Editing an antibody Fv against a Chloroflexota Ig-like domain

The antibody covered a long, partly acidic loop near the N-terminus of its target, a bacterial Ig-like domain-containing protein from Chloroflexota, together with neighbouring strands and part of the C-terminal tail. All structures and outcomes here were computed, and none was measured.

Target sequence: MTFNLALDFEGIGDESVVRSDTVLLRGRTAPDAIVSVNGVIIPVQADGTFELTLALDPGPNLIEIVASDLDGNSVSSSLAIISIPEDSP

Starting Fv: VH: EVHLQQSGPELVKPGASVKMSCKTSGYTFINDDMHWMKQSHGKSLEWIGGIQLLTGKTTYNQKFKVRATLTVGRSSSTAYMDLRSLTSEDSAVYYCVRDSVFPDYPMDVWGAGTTVTVSS VL: DIVLTQSPGSLTVSLGQRATISCRASESVRILRFSLMHWYQQKPGQSPKLLIYRASNLAFGIPARFNGSGSGTDFALTINPVEADDVATYFCQQDLKLPLTFGGGTKLEIK

A model of the two together, with the target as the first chain:
């Protein structure tokens, strides 16, 4: 029954509106998990924390985060992040 | 729970500068912004500018850009606004306001305001 | 700049009646399915308080007698039934484009 690999985010979530062309994606998963963001593997700390500064296009951005452990469990989250940067054409 | 504590009232002469503070107590989210608003007596609100709490990056209303400077002291959890070259038209209440990236918390926490009076 | 026009400028209603305040934006404040229009209540001597976010969602702790509606450019705040505690000035605010802008306010009074 316990298949839940943790994938939690700090200070960002689905449908967030960001007034910048970047945002900090910070989260936590299990120790020894592998995390990818839009298919790119990123560093995960020994305590399961990770962070990445995301570059955003103006308007909606779909960010897919996948965490996988060594037991073959995986969890994913899709975040729609809306960027409204300062007066960008 | 987040609270914003603003510095006390200021009485200044025309041409002076004022620097007001906004101290955050409680938890803010990592990507939150702080904004500053002006409200002249009996009038609506005017946006002065905003600052990203994480990075210190600022945006300004062009009306205020040459006279206003926003900064943040991250270790003290305090945002600052320095307003220069004051005239009687700057007499107003100035609010700091937390703006979150989460959809349910836009401009949701307001300080009590700092009253600035510019008198000759 | 996006100009927000509120009407009426002031409104007098009896306790228990419905009050409706409108806000029209000079250009759309919609992105995707969201309208970035918010409503605030300001009582005399106090700072503004968030009532409604993204056009129609109640903010935390706001009673259900407050209702927001509209999308794009035309928005309304409805208070039904009006209670004595609702004497205040109400502002709409958009945050789609900089500079952030507010409506001119609508003063609600009880007769």
């Amino acid at each position: 029954m316990t298949f839940n690999l943790a994938l939690d985010f700090e200070g960002i979530g689905d449908e967030s509106v960001v007034r910048s062309d970047t945002v900090l994606l910070r989260g936590r998963t299990a120790p020894d998990a592998i995390v990818s963001v839009n298919g790119v593997i990123i560093p995960v700390q020994a305590d399961g924390t990770f962070e990445l500064t995301l570059a955003l296009d103006p308007g909606p951005n779909l960010i897919e985060i996948v965490a996988s452990d060594l037991d073959g469990n995986s969890v994913s989250s899709s975040l729609a992040i809306i960027s409204i940067p300062e007066d960008s054409p | 729970e987040v609270h914003l504590q603003q510095s006390g009232p200021e009485l200044v002469k025309p041409g002076a500068s004022v620097k007001m503070s906004c101290k955050t107590s409680g938890y803010t989210f990592i990507n939150d912004d702080m904004h500053w608003m002006k409200q002249s007596h009996g009038k609506s609100l005017e946006w002065i500018g905003g600052i990203q709490l994480l990075t210190g990056k600022t945006t300004y209303n062009q009306k205020f850009k040459v006279r206003a400077t926003l900064t943040v002291g991250r270790s003290s959890s305090t945002a600052y606004m320095d307003l220069r070259s004051l005239t009687s038209e700057d007499s107003a209440v100035y609010y700091c306001v937390r703006d979150s990236v989460f959809p349910d918390y836009p401009m949701d926490v307001w300080g009590a305001g700092t009253t600035v009076t510019v008198s000759s | 700049d996006i100009v927000l026009t509120q009407s009426p400028g002031s409104l007098t209603v009896s306790l228990g009646q419905r009050a409706t305040i409108s806000c029209r934006a000079s250009e759309s404040v919609r992105i995707l399915r969201f309208s970035l229009m918010h409503w605030y209540q300001q009582k005399p001597g106090q700072s503004p308080k968030l009532l409604i976010y993204r056009a129609s969602n109640l903010a935390f702790g706001i009673p259900a007698r407050f209702n927001g509606s509209g999308s794009g450019t035309d928005f309304a705040l409805t208070i039904n039934p009006v209670e004595a505690d609702d004497v205040a000035t109400y502002f709409c605010q958009q945050d789609l484009k900089l500079p952030l802008t507010f409506g001119g306010g609508t003063k609600l009074e009880i007769k």

Binder residues carry H: for the heavy chain or L: for the light chain, and target residues have no prefix. Numbering is sequential along each chain and follows no antibody scheme.

At the start, CDR-H3 lay along the target loop between G11 and V18, and CDR-H1 reached G11, V23 and L24. The light chain met E15, R19 and a nonpolar patch at P60 and I82. This Fv served as the first working design, the best so far, on which edits were made and against which they were judged.

1. H:V101M lengthened a CDR-H3 valine that sat against I12, S16, V17 and V18 and paired its backbone with that of V17. Binding to the target probably deteriorated. The methionine reached V23 and I81 but left V17, and the salt bridge from L:D95 to R19 was lost. The longer side chain may have unsettled these polar contacts without enough in return, and the valine stayed.

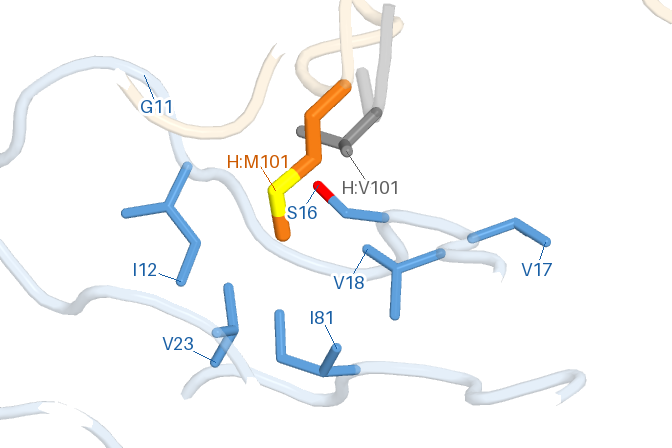
H:V101M, with the old side chain gray, the new one orange, and target residues including I12, V17, V23 and I81 blue. The close-ups each come from a single predicted structure, whose polar contacts are dashed; the text follows the consensus of the predictions, so the two can differ.

2. H:V101I added a carbon to the same valine, beside I12 and S16 to V18. The variant tied with the working design on predicted affinity. Isoleucine, also beta-branched, reproduced the packing and the backbone bond to V17. The extra carbon apparently found nothing useful to do, and the edit was not kept.

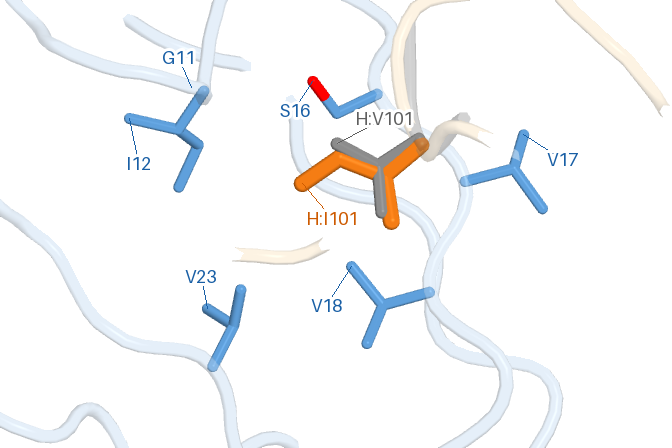
H:V101I beside I12, S16, V17 and V18.

3. H:V101Y and H:F102Q together replaced that valine and the adjacent phenylalanine, which lay over G11, I12 and G13. The binder was expected to hold the target about as tightly as before. The tyrosine left V17, reached V23 and hydrogen-bonded through its backbone to S16, while the glutamine touched only G11. Gains and losses may have cancelled, and neither edit was carried forward.

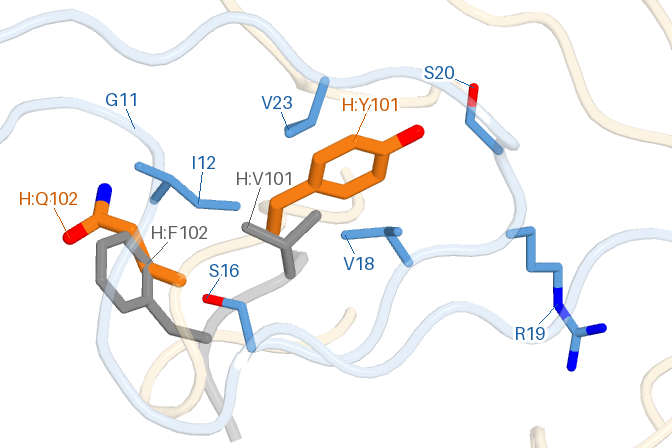
H:V101Y and H:F102Q with G11, I12, S16, V18 and V23.

4. H:N31D changed a CDR-H1 asparagine that hydrogen-bonded to the backbones of G11 and L24 and rested on V23. This design was predicted to bind far more weakly and was dropped. No reliable pose emerged, so its contacts could not be read. Aspartate cannot donate hydrogen bonds to backbone carbonyls as an amide can, and its charge probably sat badly near an acidic loop.

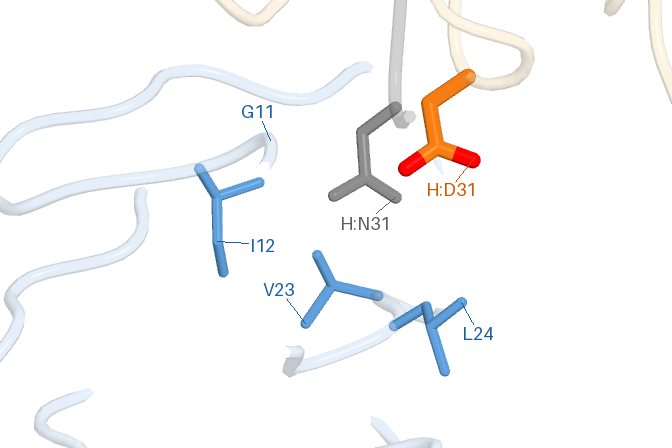
H:N31D with G11, I12, V23 and L24.

5. L:L98Y put an aromatic ring in place of a CDR-L3 leucine that leaned on E86. The edit was predicted to leave binding essentially unchanged. The tyrosine still met E86 and added a hydrogen bond to the I84 backbone, which perhaps only replaced one to water. The leucine remained.

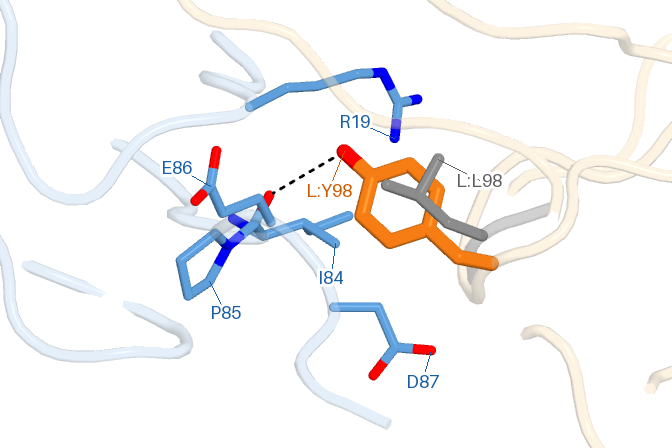
L:L98Y near R19, I84, P85 and E86.

6. L:L98H exchanged the same leucine, next to E86, for histidine. Here the computed binding improved, and this became the working design. The histidine hydrogen-bonded to R19 and lay against I84, while H:K57 gained a hydrogen bond to T22 and H:K65 a salt bridge to E86. A compact ring able to accept a hydrogen bond from arginine plausibly suited the site better than leucine or tyrosine, though the heavy-chain contacts may have contributed.

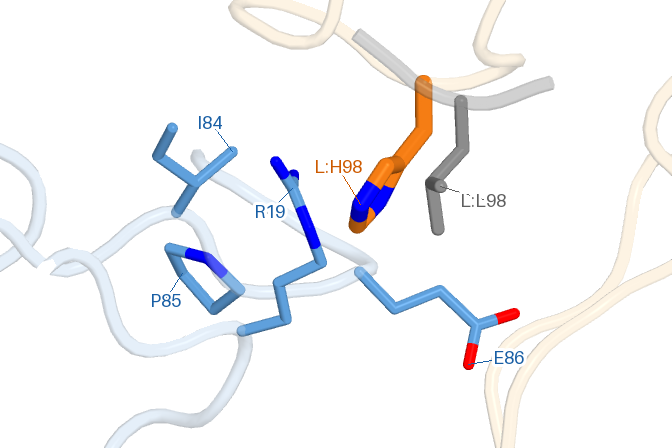
L:L98H near R19, I84, P85 and E86.

7. H:T59N changed a CDR-H2 threonine touching E86, and H:F102L changed the phenylalanine over G11 to G13. Binding probably improved, and both edits entered the working design. The asparagine stayed against E86 and added a hydrogen bond to the R19 backbone. The leucine covered G11 and I12 but not G13, and L:H98 came off I84. The new hydrogen bond was an attractive explanation, but neither edit was tested alone.

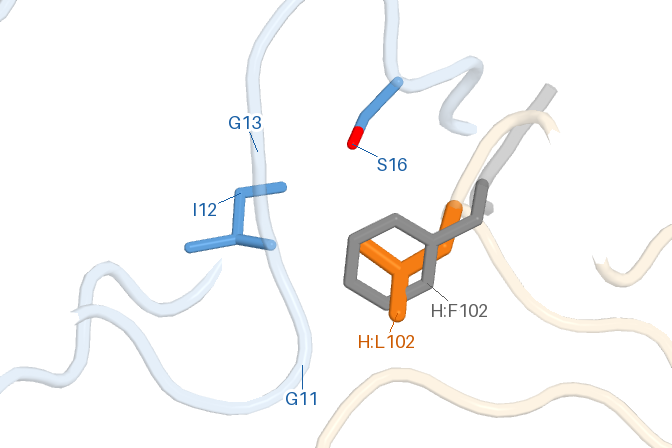
H:F102L with G11, I12, G13 and S16.

8. H:I30N placed a polar side chain where a CDR-H1 isoleucine lay against R26. On modelled affinity the variant tied with the working design, and it was set aside. The asparagine moved to G11, and H:F29 traded its G11 contact for a backbone hydrogen bond to R26. Added packing on L24 and I84 may have offset the loss of the H:K57 salt bridge to D21 and the H:N59 bond to R19.

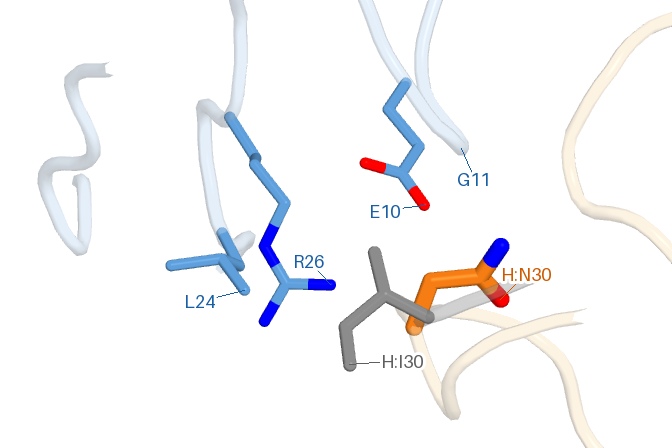
H:I30N among E10, G11, L24 and R26.

9. H:V101I was made on the current working design, where the valine had its earlier contacts plus a backbone hydrogen bond to S16. The binder was expected to grip less tightly, so valine was retained. Isoleucine preserved the packing and the V17 pairing, but the S16 bond went, as did heavy-chain polar links to R19, D21 and E86, despite new light-chain contacts with the tail. Since this edit had been neutral in design 2, room for the extra carbon seemed to depend on the surrounding interface.

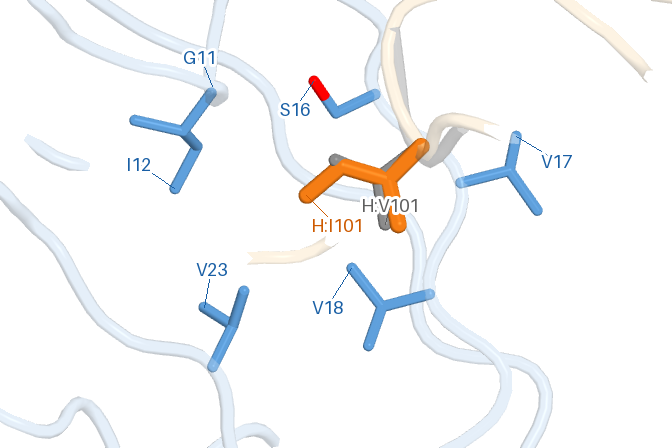
H:V101I with I12, S16, V17, V18 and V23.

10. H:P103L replaced the CDR-H3 proline that rested on E15. This design was computed to bind much more weakly and was discarded. The leucine lay on V17 and paired with its backbone, but the binder's pose shifted, and H:N31 lost its bond to G11, H:K57 its bridge to D21 and H:N59 its bond to R19. Proline's restricted backbone had probably held the loop in a shape compatible with those contacts.

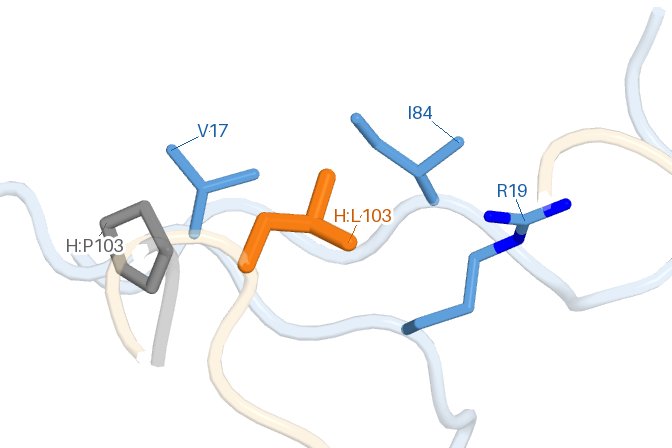
H:P103L with V17, R19 and I84, the old binder superimposed on the new pose.

11. L:R54A shortened the CDR-L2 arginine that hydrogen-bonded to the E15 backbone. The edit was predicted to make a far poorer binder and was not adopted. Alanine had no persistent contact with the target, and across the interface H:I30 slid from R26 towards E10 and G11. The likely cost was the loss of a long, positively charged hydrogen-bond donor beside an acidic loop.

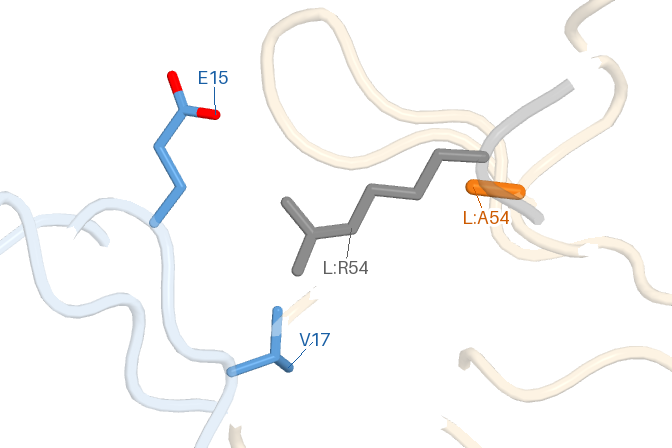
L:R54A with E15 and V17.

12. H:I30L altered the isoleucine on R26, and L:R54G altered the arginine bonded to the E15 backbone. Predicted binding worsened sharply, and neither edit was kept. The leucine still lay on R26, whereas the glycine made no lasting contact. Given design 11, removing the arginine was probably enough to explain the fall, and the leucine's own effect remained unknown.

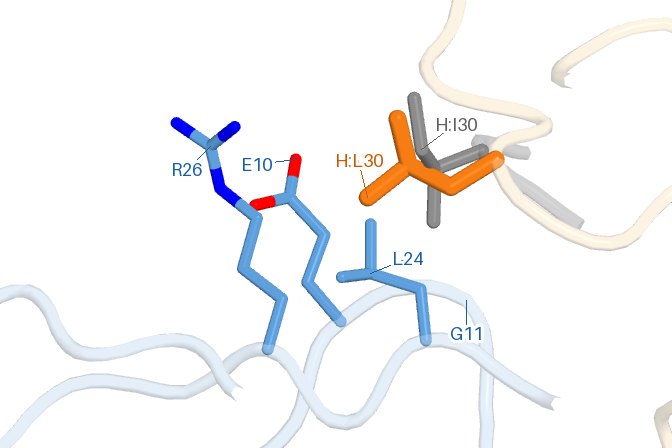
H:I30L among E10, G11, L24 and R26.

13. H:L102Q put an amide in place of the CDR-H3 leucine covering G11 and I12. Binding probably deteriorated a great deal, and the leucine stayed. Glutamine touched the same residues, though CDR-H1 contacts rearranged and the H:K57 bridge to D21 broke. Burying a polar group here without a partner may have been costly. Glutamine had been tolerated in design 3, however, alongside H:Y101 in the starting Fv, so any such penalty depended on context.

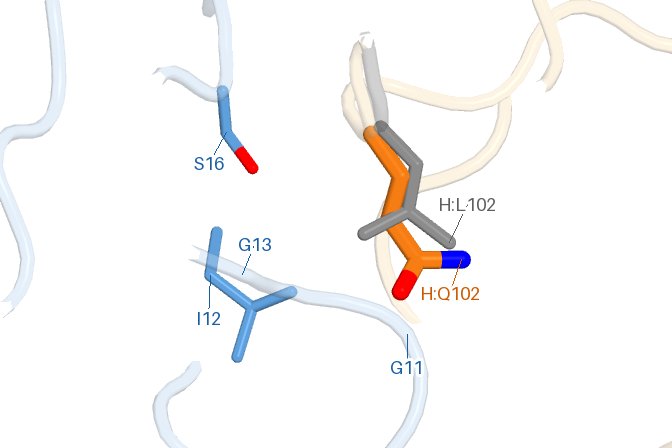
H:L102Q with G11, I12, G13 and S16.

14. H:L102R brought a positive charge to the same leucine's place over G11 and I12. This variant lost heavily to the working design on predicted affinity and was rejected. Arginine touched both residues but formed no salt bridge, and heavy-chain links to R19, D21 and E86 disappeared. Despite the loop's acidity, this spot appeared to prefer a nonpolar cover, at least with valine next door.

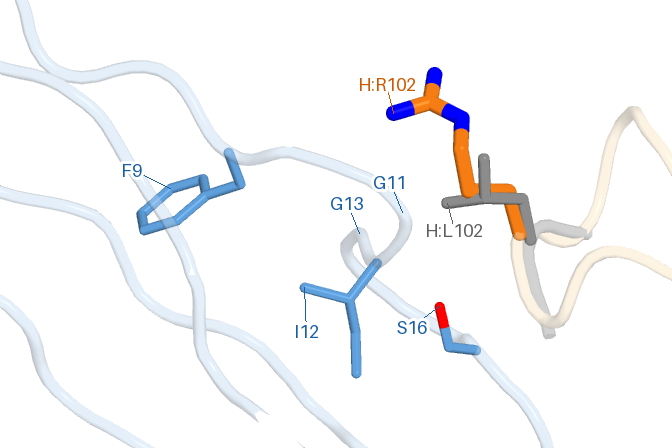
H:L102R with F9, G11, I12, G13 and S16.

15. H:D33A removed a CDR-H1 carboxylate at the edge of contact with R19. The binder was expected to hold the target more tightly, and it became the working design. Alanine itself made no regular contact, but H:Q52 settled against S20 and L:H98 regained I84. The contacts explained the gain only in part. Perhaps the aspartate had been shedding water on binding without forming a good salt bridge in return.

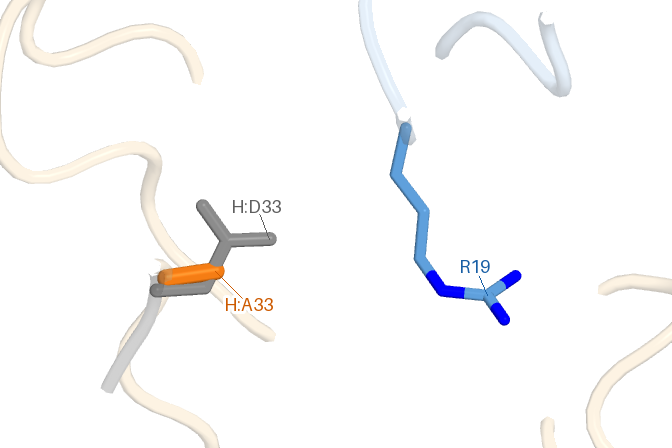
H:D33A with R19.

16. H:D99K reversed the charge of a CDR-H3 aspartate that formed a salt bridge with R19. This design was modelled as binding far more weakly, and the aspartate was retained. Lysine found no stable partner on the target, and L:D95 lost its packing against R19. The edit most likely turned attraction into repulsion and disturbed the pocket around the target arginine.

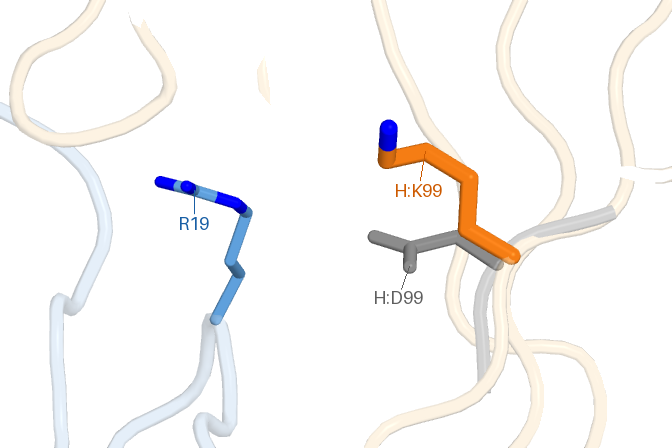
H:D99K with R19.

17. H:N59T and L:H98L restored two starting residues. The asparagine had been hydrogen-bonding to the backbones of R19 and E86, and the histidine had bonded to R19 while lying against it and I84. The pair was predicted to leave a poorer binder and was not carried forward. Threonine merely touched E86, and leucine R19. The missing hydrogen bonds were the probable cause, though the loss could not be divided between the edits.

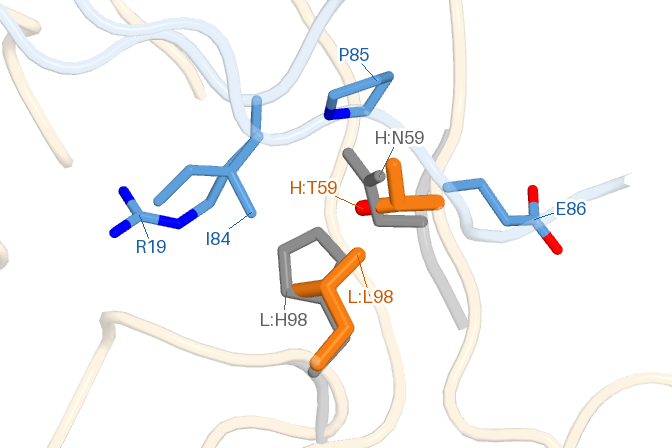
L:H98L and H:N59T with R19, I84, P85 and E86.

18. L:R54K substituted lysine for the arginine bonded to the E15 backbone. Computed binding worsened, though less than with alanine, and the arginine stayed. Lysine kept the hydrogen bond, but H:D99 lost its bridge to R19 and H:V101 came away from I12 and S16. A charged donor seemed to do part of the job, with arginine's reach and broad guanidinium perhaps needed to seat the target loop against CDR-H3.

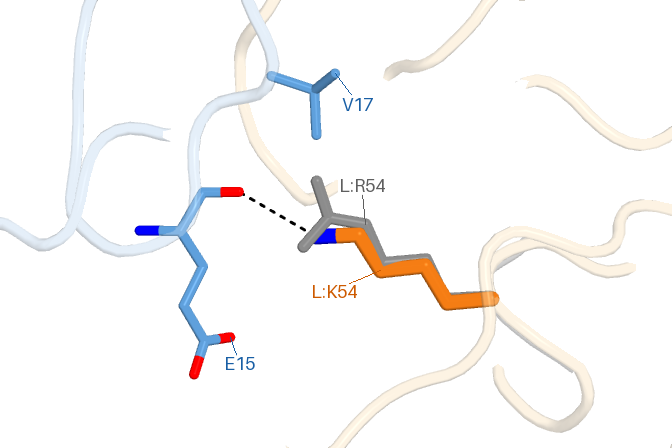
L:R54K with E15 and V17.

The best design overall was design 15, carrying H:D33A, H:T59N, H:F102L and L:L98H. It was predicted to bind far better than the starting Fv, and its interface was modelled with confidence.

Final Fv: VH: EVHLQQSGPELVKPGASVKMSCKTSGYTFINDAMHWMKQSHGKSLEWIGGIQLLTGKTNYNQKFKVRATLTVGRSSSTAYMDLRSLTSEDSAVYYCVRDSVLPDYPMDVWGAGTTVTVSS VL: DIVLTQSPGSLTVSLGQRATISCRASESVRILRFSLMHWYQQKPGQSPKLLIYRASNLAFGIPARFNGSGSGTDFALTINPVEADDVATYFCQQDLKHPLTFGGGTKLEIK

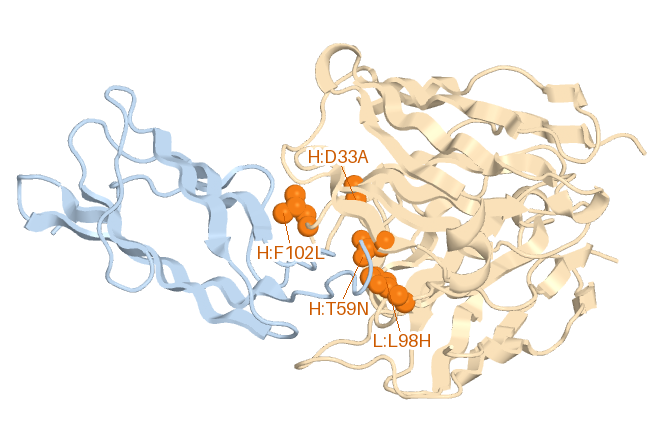
The final complex, with the target pale blue, the binder pale orange and the side chains that differ from the start as orange spheres.

On this target, the predictions favored a binder that hydrogen-bonded to exposed backbone and enclosed R19. The backbone was served by a neutral amide at H:31 for G11 and L24, and by arginine at L:54 for E15. Around R19, the favored set was an acid at H:99, histidine at L:98 and a small, uncharged residue at H:33, along with an asparagine at H:59 whose individual share was never isolated. CDR-H3 did best with compact valine at H:101, nonpolar leucine at H:102 and proline at H:103. The salt bridges from L:D95 to R19 and L:R33 to E15, and the hydrophobic CDR-L1 cover over P60 and I82, were also part of the interface but went untested.

The predictions argued against an acid at H:31, a positive charge at H:99, a shorter side chain at L:54, and leucine in place of the CDR-H3 proline. Polar or charged residues at H:102 fared badly beside H:V101, and extra bulk at H:101 was neutral at best. New contacts at an edited position often came with losses elsewhere, so the favored edits were those that left the network around G11, E15, V17 and R19 largely in place.